Mutating a nanobody against ArdA

The target is the antirestriction protein ArdA from Eubacteriales: MDAESNDYRITEMELPFAEEVDEDTTVDRLNDFYYTYESLPADLKEDYGELMCHFTSLEELHQHRHDIIHYSWCKNMADVAKHLLDNDPAFAELDERLARYFDFEAYGQYLDDNGKFIETEHGIYELP

The starting nanobody, numbered sequentially along the chain, is: EVQLVESGGGLVQAGGSLRLSCVASGITIEGHSLAWYRQPPGNERDWVATIEGDDTDYADSVKGRFTVSRDNAKNTLYLQMNSLEPEDTATYYCWDRNIPIWGQGTLVTVSS

Predicted starting complex, target first:
């Protein structure tokens, strides 16, 4: 068993969860935080800072990682509304003339009022 | 038009195996976070498995029995289901979290 300094390394000192780390944090605890962070989907890691404003801990974010929806090409809620309706069979059955004048901005506002949506530079996330 | 189309569902006896496929068209799935979900009759849709790059993750209820994989050349996501139990009976959906878009589902029925 080799527990010498060569096996003990913190190779990434710039950690996204640095606020939870102090001098009393053990190597095992630091590894647990890092492992949990690394198990997040790549897009959630990239937007970690914005997402953590809406969760109480890394563990809570991790628990919900599969419940978070990422509209990666949507810039605003009207884009989200259009995407969702384009994929809704009931909307697809709507007369094209009526669908053509549909107010996606208004529907997007309705979605935003009735859900949890976060705008980031990498698109829009829908939180559980 | 962007579509995900699931196939491979059917009736199987407990202990049996099935392989589900999800073929994507209109998009390239390489680099995306892809998942399988299932909806048991009369219940909510539950997460089953996710694959992103080489990383895979599974719901506790299917670990060791199910394997998610993909073939980027065929633009296809797979779910290999082994040691099937009656509780695995559900409609299975393919999900691309980065679009996002659902497939239409494929029904799996596991009889005892």

All structures and outcomes here are computed predictions, not laboratory measurements.

Are the binder's CDR3 mutations Arg97 to Lys and Pro100 to Arg worth keeping together? The parent, here the starting nanobody, has no reliably modelled pose, so its contacts are unknown. No, predicted binding declines, and the parent stays. The mutant's pose is also uncertain, and neither mutation can be blamed alone.

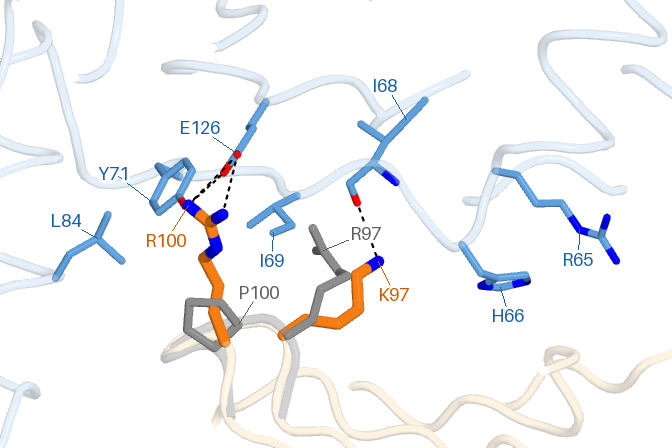
Arg97 to Lys and Pro100 to Arg near target residues including His66, Tyr71 and Glu126, with the parent overlaid on the mutant's pose (old side chains gray, new ones orange, target blue). These views use one predicted model apiece and draw its polar contacts as dashes; only those that persist from model to model count as bonds in the text.

Does Asp57 to Ile, at a CDR2 position whose partners are unknown, favour or disfavour binding? It is predicted to disfavour binding and is dropped. A negative charge gives way to a hydrophobic branch, but no dependable contacts explain the loss.

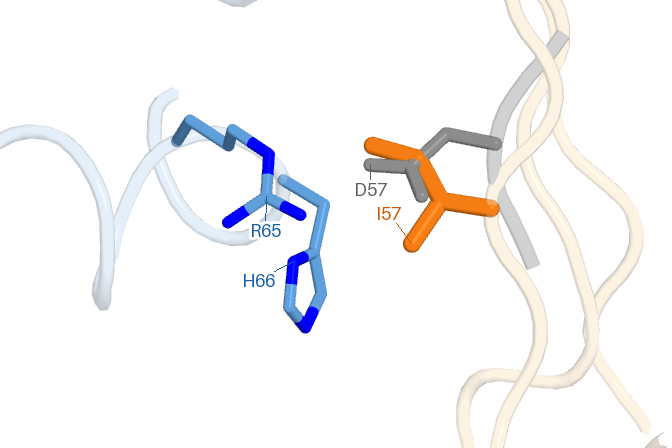
Asp57 to Ile, with target Arg65 and His66.

What verdict describes the effect of Pro100 to Ser in CDR3, again with no known contacts? Decline is the prediction, so proline stays. Serine may loosen the loop, though neither pose is reliable enough to tell.

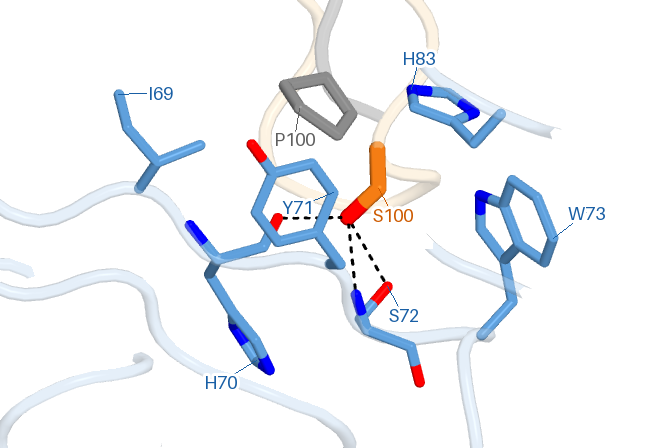
Pro100 to Ser, with target Ile69 through Trp73 and His83.

Is Trp95 to Leu, at the base of CDR3 and without established partners, worth keeping? Yes, predicted binding improves greatly, and this mutant becomes the parent. The nanobody now takes a credible pose, in which Leu95 only grazes target Ile69. So light a contact suggests that the benefit comes from removing tryptophan's bulk.

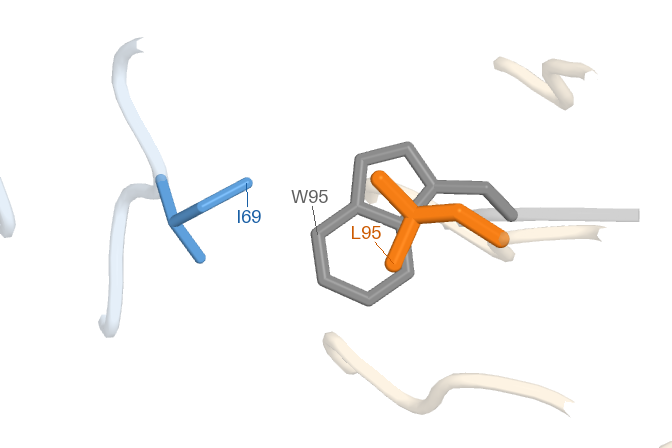
Trp95 to Leu, with target Ile69.

Do Thr50 to Val in CDR2 and Asn98 to Thr in CDR3 together favour or disfavour binding? Thr50 brushes target His66, while Asn98 has no lasting partner. They favour predicted binding, and both are carried forward. Val50 packs against His66, perhaps helped by a methyl replacing the hydroxyl, while Thr98 finds no steady contact. Binder Trp47 gains a hydrogen bond to the target's Gln63 backbone and packing against its Arg65, although binder Pro100 leaves target His70 and binder Asp46 nears the like-charged target Asp67. This mutant alone cannot divide the credit.

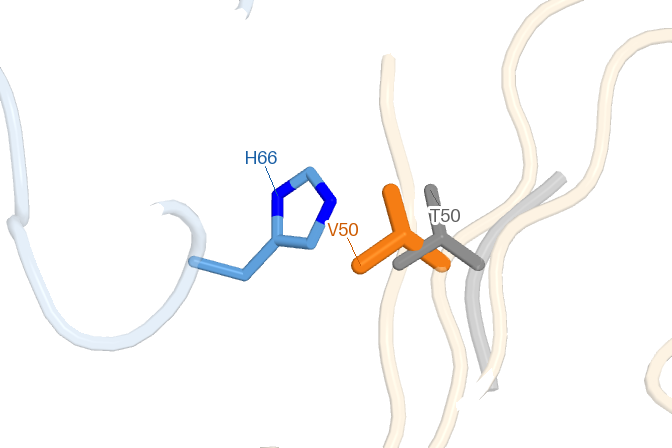
Thr50 to Val, with target His66.

What follows from Pro100 to Gln? The proline rests against target Ile69, Tyr71 and His83, and its backbone hydrogen-bonds to His83. Decline, and a large one, is predicted, so the parent stays. Glutamine keeps those contacts and adds target Trp73, but binder Trp47 loses hydrogen bonds to target Gln63 and Asp67, and binder Arg97 loses one to target His66. A longer, polar side chain may fit here only by displacing its neighbours.

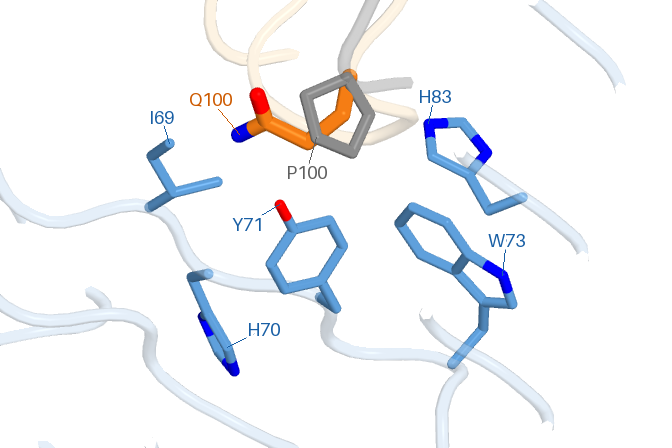
Pro100 to Gln, with target Ile69, Tyr71, Trp73 and His83.

Is Pro100 to Val worth keeping, given the same proline contacts with target Ile69, Tyr71 and His83? Yes, modelled binding improves, making this the new parent. Valine packs against Ile69, Tyr71 and Trp73 and retains the backbone bond to His83, while binder Ile99 switches its backbone bond from Trp73 to His83. A compact, nonpolar branch probably suits this largely hydrophobic patch.

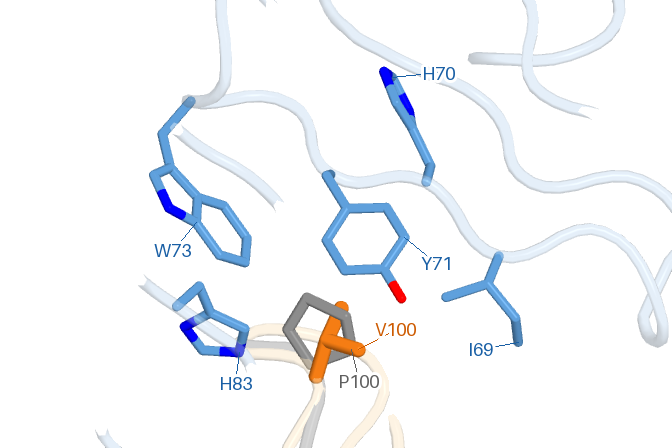
Pro100 to Val, with target Ile69, Tyr71, Trp73 and His83.

Does Val100 to Arg, where valine lies against target Ile69, Tyr71 and Trp73, favour or disfavour binding? It strongly disfavours predicted binding, and valine stays. Arginine gives up that patch and the backbone bond to target His83 for a salt bridge with target Glu126, and surrounding contacts rearrange. The charge pair apparently cannot repay the lost packing.

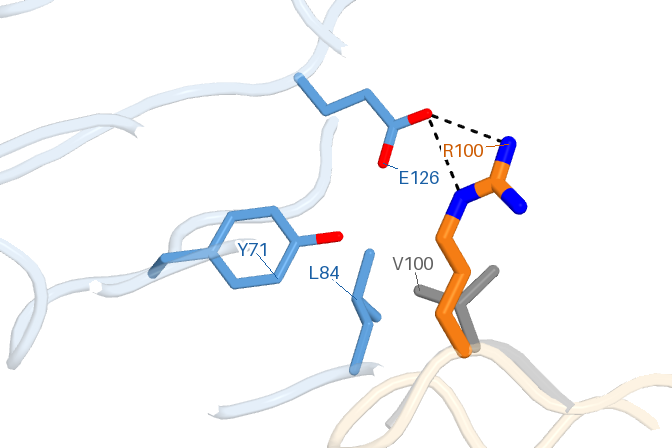
Val100 to Arg, with target Tyr71, Leu84 and Glu126 and the parent overlaid on the mutant's pose.

Which word sums up Val50 to Thr, where valine packs against target His66? Decline is the computed result, so Val50 is retained. Threonine still packs there, but binder Trp47 loses its contacts with target Gln63 and Arg65. This reversal isolates position 50 and suggests that a nonpolar side chain helps seat the neighbouring framework.

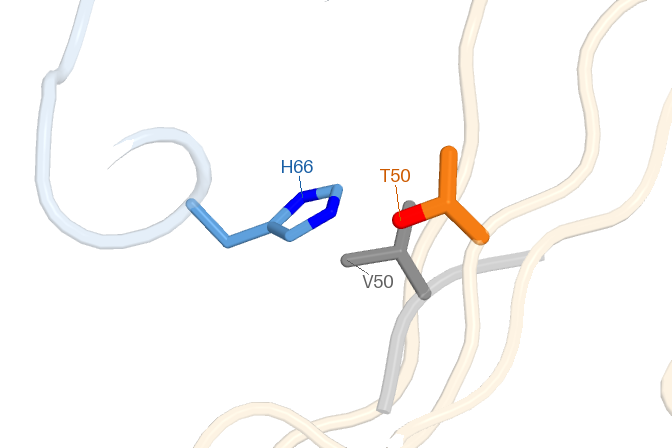
Val50 to Thr, with target His66.

Is Thr98 to Ile worth adopting, when threonine in this parent just skims target Trp73? No, predicted binding declines. Isoleucine makes equally little contact, and binder Arg97 stops packing against target His66. The larger side chain may disturb the loop while gaining nothing.

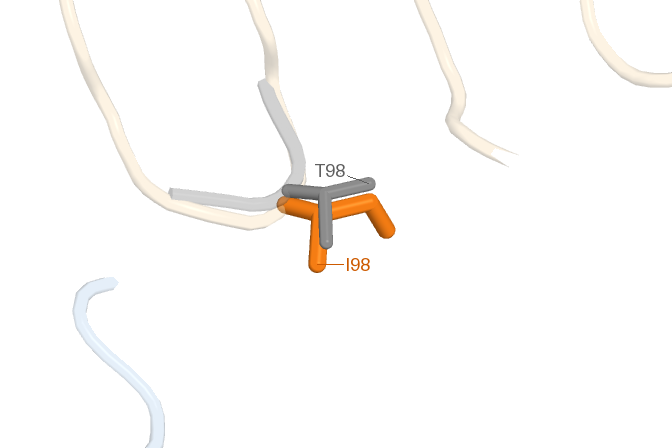
Thr98 to Ile, with no target residue close enough to draw.

Does Arg97 to Met favour or disfavour binding? The arginine hydrogen-bonds to the backbone of target His66 and Ile68 and leans on His66. The mutation disfavours binding in the prediction and is discarded. The nanobody sits differently, with Met97 against target Tyr101 and Phe102. Methionine's side chain cannot donate hydrogen bonds, which probably costs the original pose an anchor.

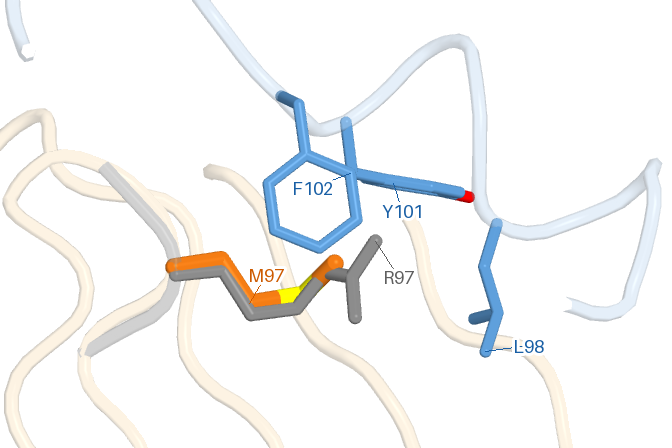
Arg97 to Met, with target Leu98, Tyr101 and Phe102 and the parent overlaid on the mutant's pose.

What verdict fits Asp57 to Gly combined with Leu95 to Asp? Asp57 forms a salt bridge with target Arg65 and both hydrogen-bonds to and packs against target His66, while Leu95 lightly touches target Ile69. Decline, a steep one, is predicted, and neither mutation is kept. Neither new residue holds a steady contact, and binder Trp47 lets go of target Gln63 and Arg65. Losing the salt bridge and placing a charge near Ile69 could each hurt, but their effects cannot be separated.

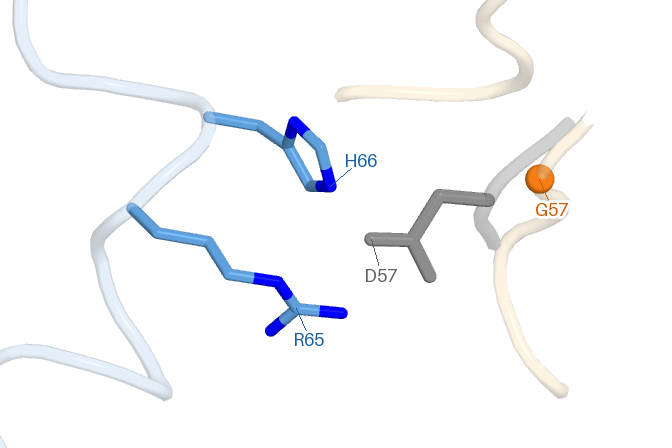
Asp57 to Gly, with target Arg65 and His66.

Is Ile99 to Gln worth keeping, where the CDR3 backbone hydrogen-bonds to target His83? Not especially; predicted binding barely changes, and the parent stays. Glutamine makes the same bond, so the backbone seems to matter more than the choice between these side chains.

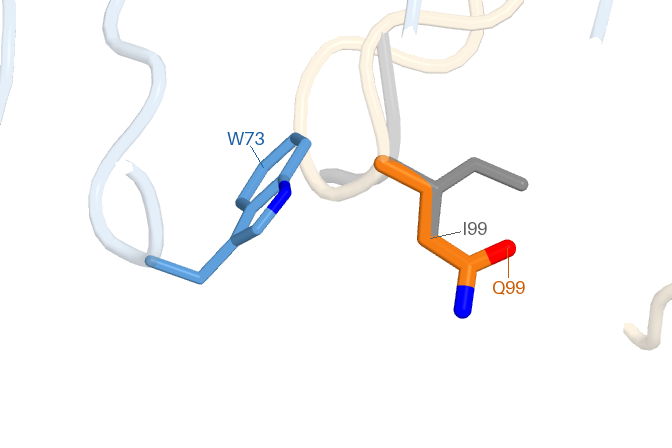
Ile99 to Gln, with target Trp73.

Does Arg97 to Leu favour or disfavour binding, given arginine's bonds to the backbone of target His66 and Ile68? It heavily disfavours modelled binding, so arginine remains. As with methionine, the pose changes and the new side chain meets target Tyr101 and Phe102. Hydrophobic bulk appears to be no substitute for arginine's hydrogen bonds.

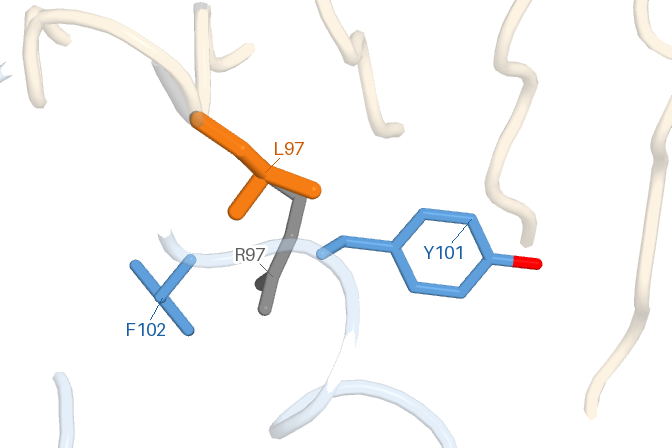
Arg97 to Leu, with target Tyr101 and Phe102 and the parent overlaid on the mutant's pose.

What comes of Val100 to Phe, at the patch formed by target Ile69, Tyr71 and Trp73? Decline, by a wide margin, is the prediction, and valine is kept. The mutant cannot be placed reliably, so its contacts are unknown. The ring may simply be too large.

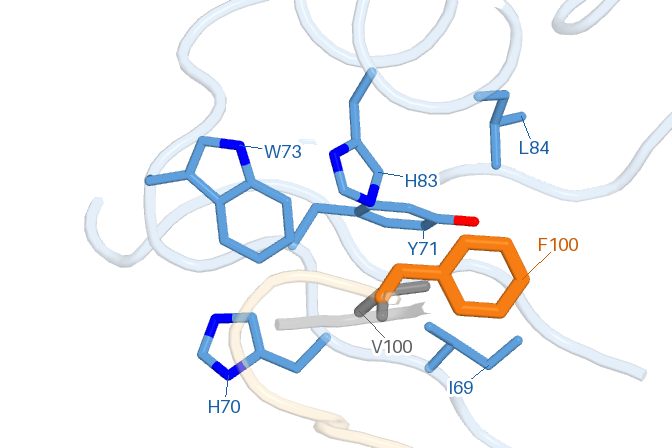
Val100 to Phe, with target Ile69, Tyr71, Trp73, His83 and Leu84.

Are Thr98 to Tyr and Ile99 to Trp worth keeping as a pair? Thr98 grazes target Trp73, and the Ile99 backbone bonds to target His83. No, predicted binding falls sharply. Tyr98 still only grazes Trp73, while Trp99 packs against it and keeps the backbone bond, but binder Trp47 loses target Gln63 and Arg65. The added bulk may shift the nanobody, though either mutation could be responsible.

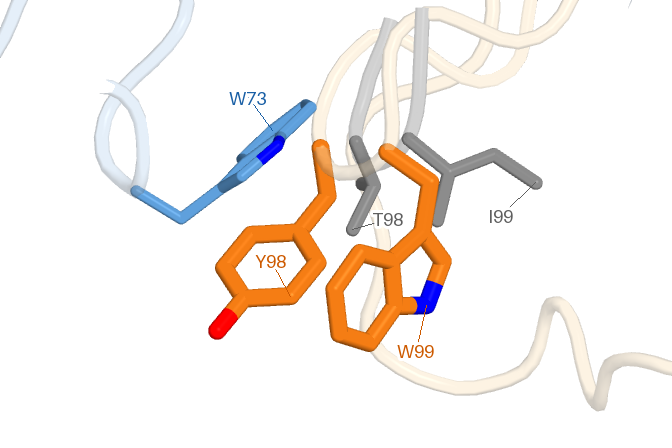
Thr98 to Tyr and Ile99 to Trp, with target Trp73.

The best design carries Thr50 to Val, Trp95 to Leu, Asn98 to Thr and Pro100 to Val. It has a confidently modelled interface and is predicted to bind far better than the start.

Its sequence is: EVQLVESGGGLVQAGGSLRLSCVASGITIEGHSLAWYRQPPGNERDWVAVIEGDDTDYADSVKGRFTVSRDNAKNTLYLQMNSLEPEDTATYYCLDRTIVIWGQGTLVTVSS

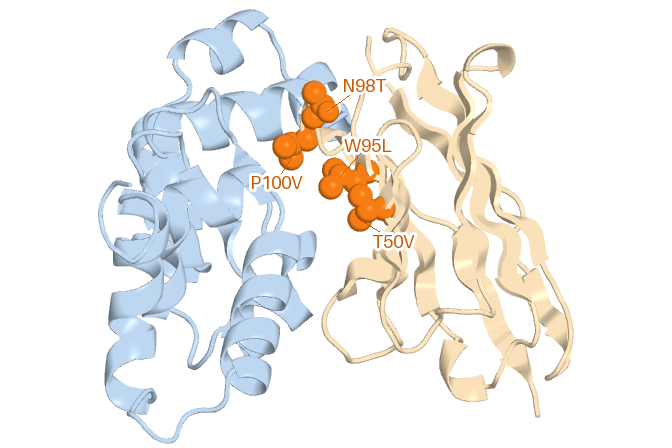
The final complex, with the target pale blue, the binder pale orange and side chains that differ from the start as orange spheres.

The predictions favour a binder that holds two neighbouring parts of ArdA. At the helical stretch from Gln63 to Asp67, they favour an acidic binder residue 57 for target Arg65 and His66, a small nonpolar residue 50 against His66, and Arg97 to bond with the target's backbone. The binder's framework contributes too, with Trp47 lying along this stretch and Tyr37 bonding to the His66 backbone, although neither is varied here.

At target Ile69, Tyr71 and Trp73, the predictions favour a compact hydrophobic residue 100, with valine the best tried. The backbones of binder residues 99 and 100 bond to target His83, and binder Ile101 rests on target Asn87. Nearby, leucine is much preferred to tryptophan at binder position 95. The predictions argue against long polar, charged or aromatic residues at 100, hydrophobic replacements at 97, and added bulk at 98, alone or together with 99. A new contact is not expected to help if it costs the existing hold of Trp47 or Arg97.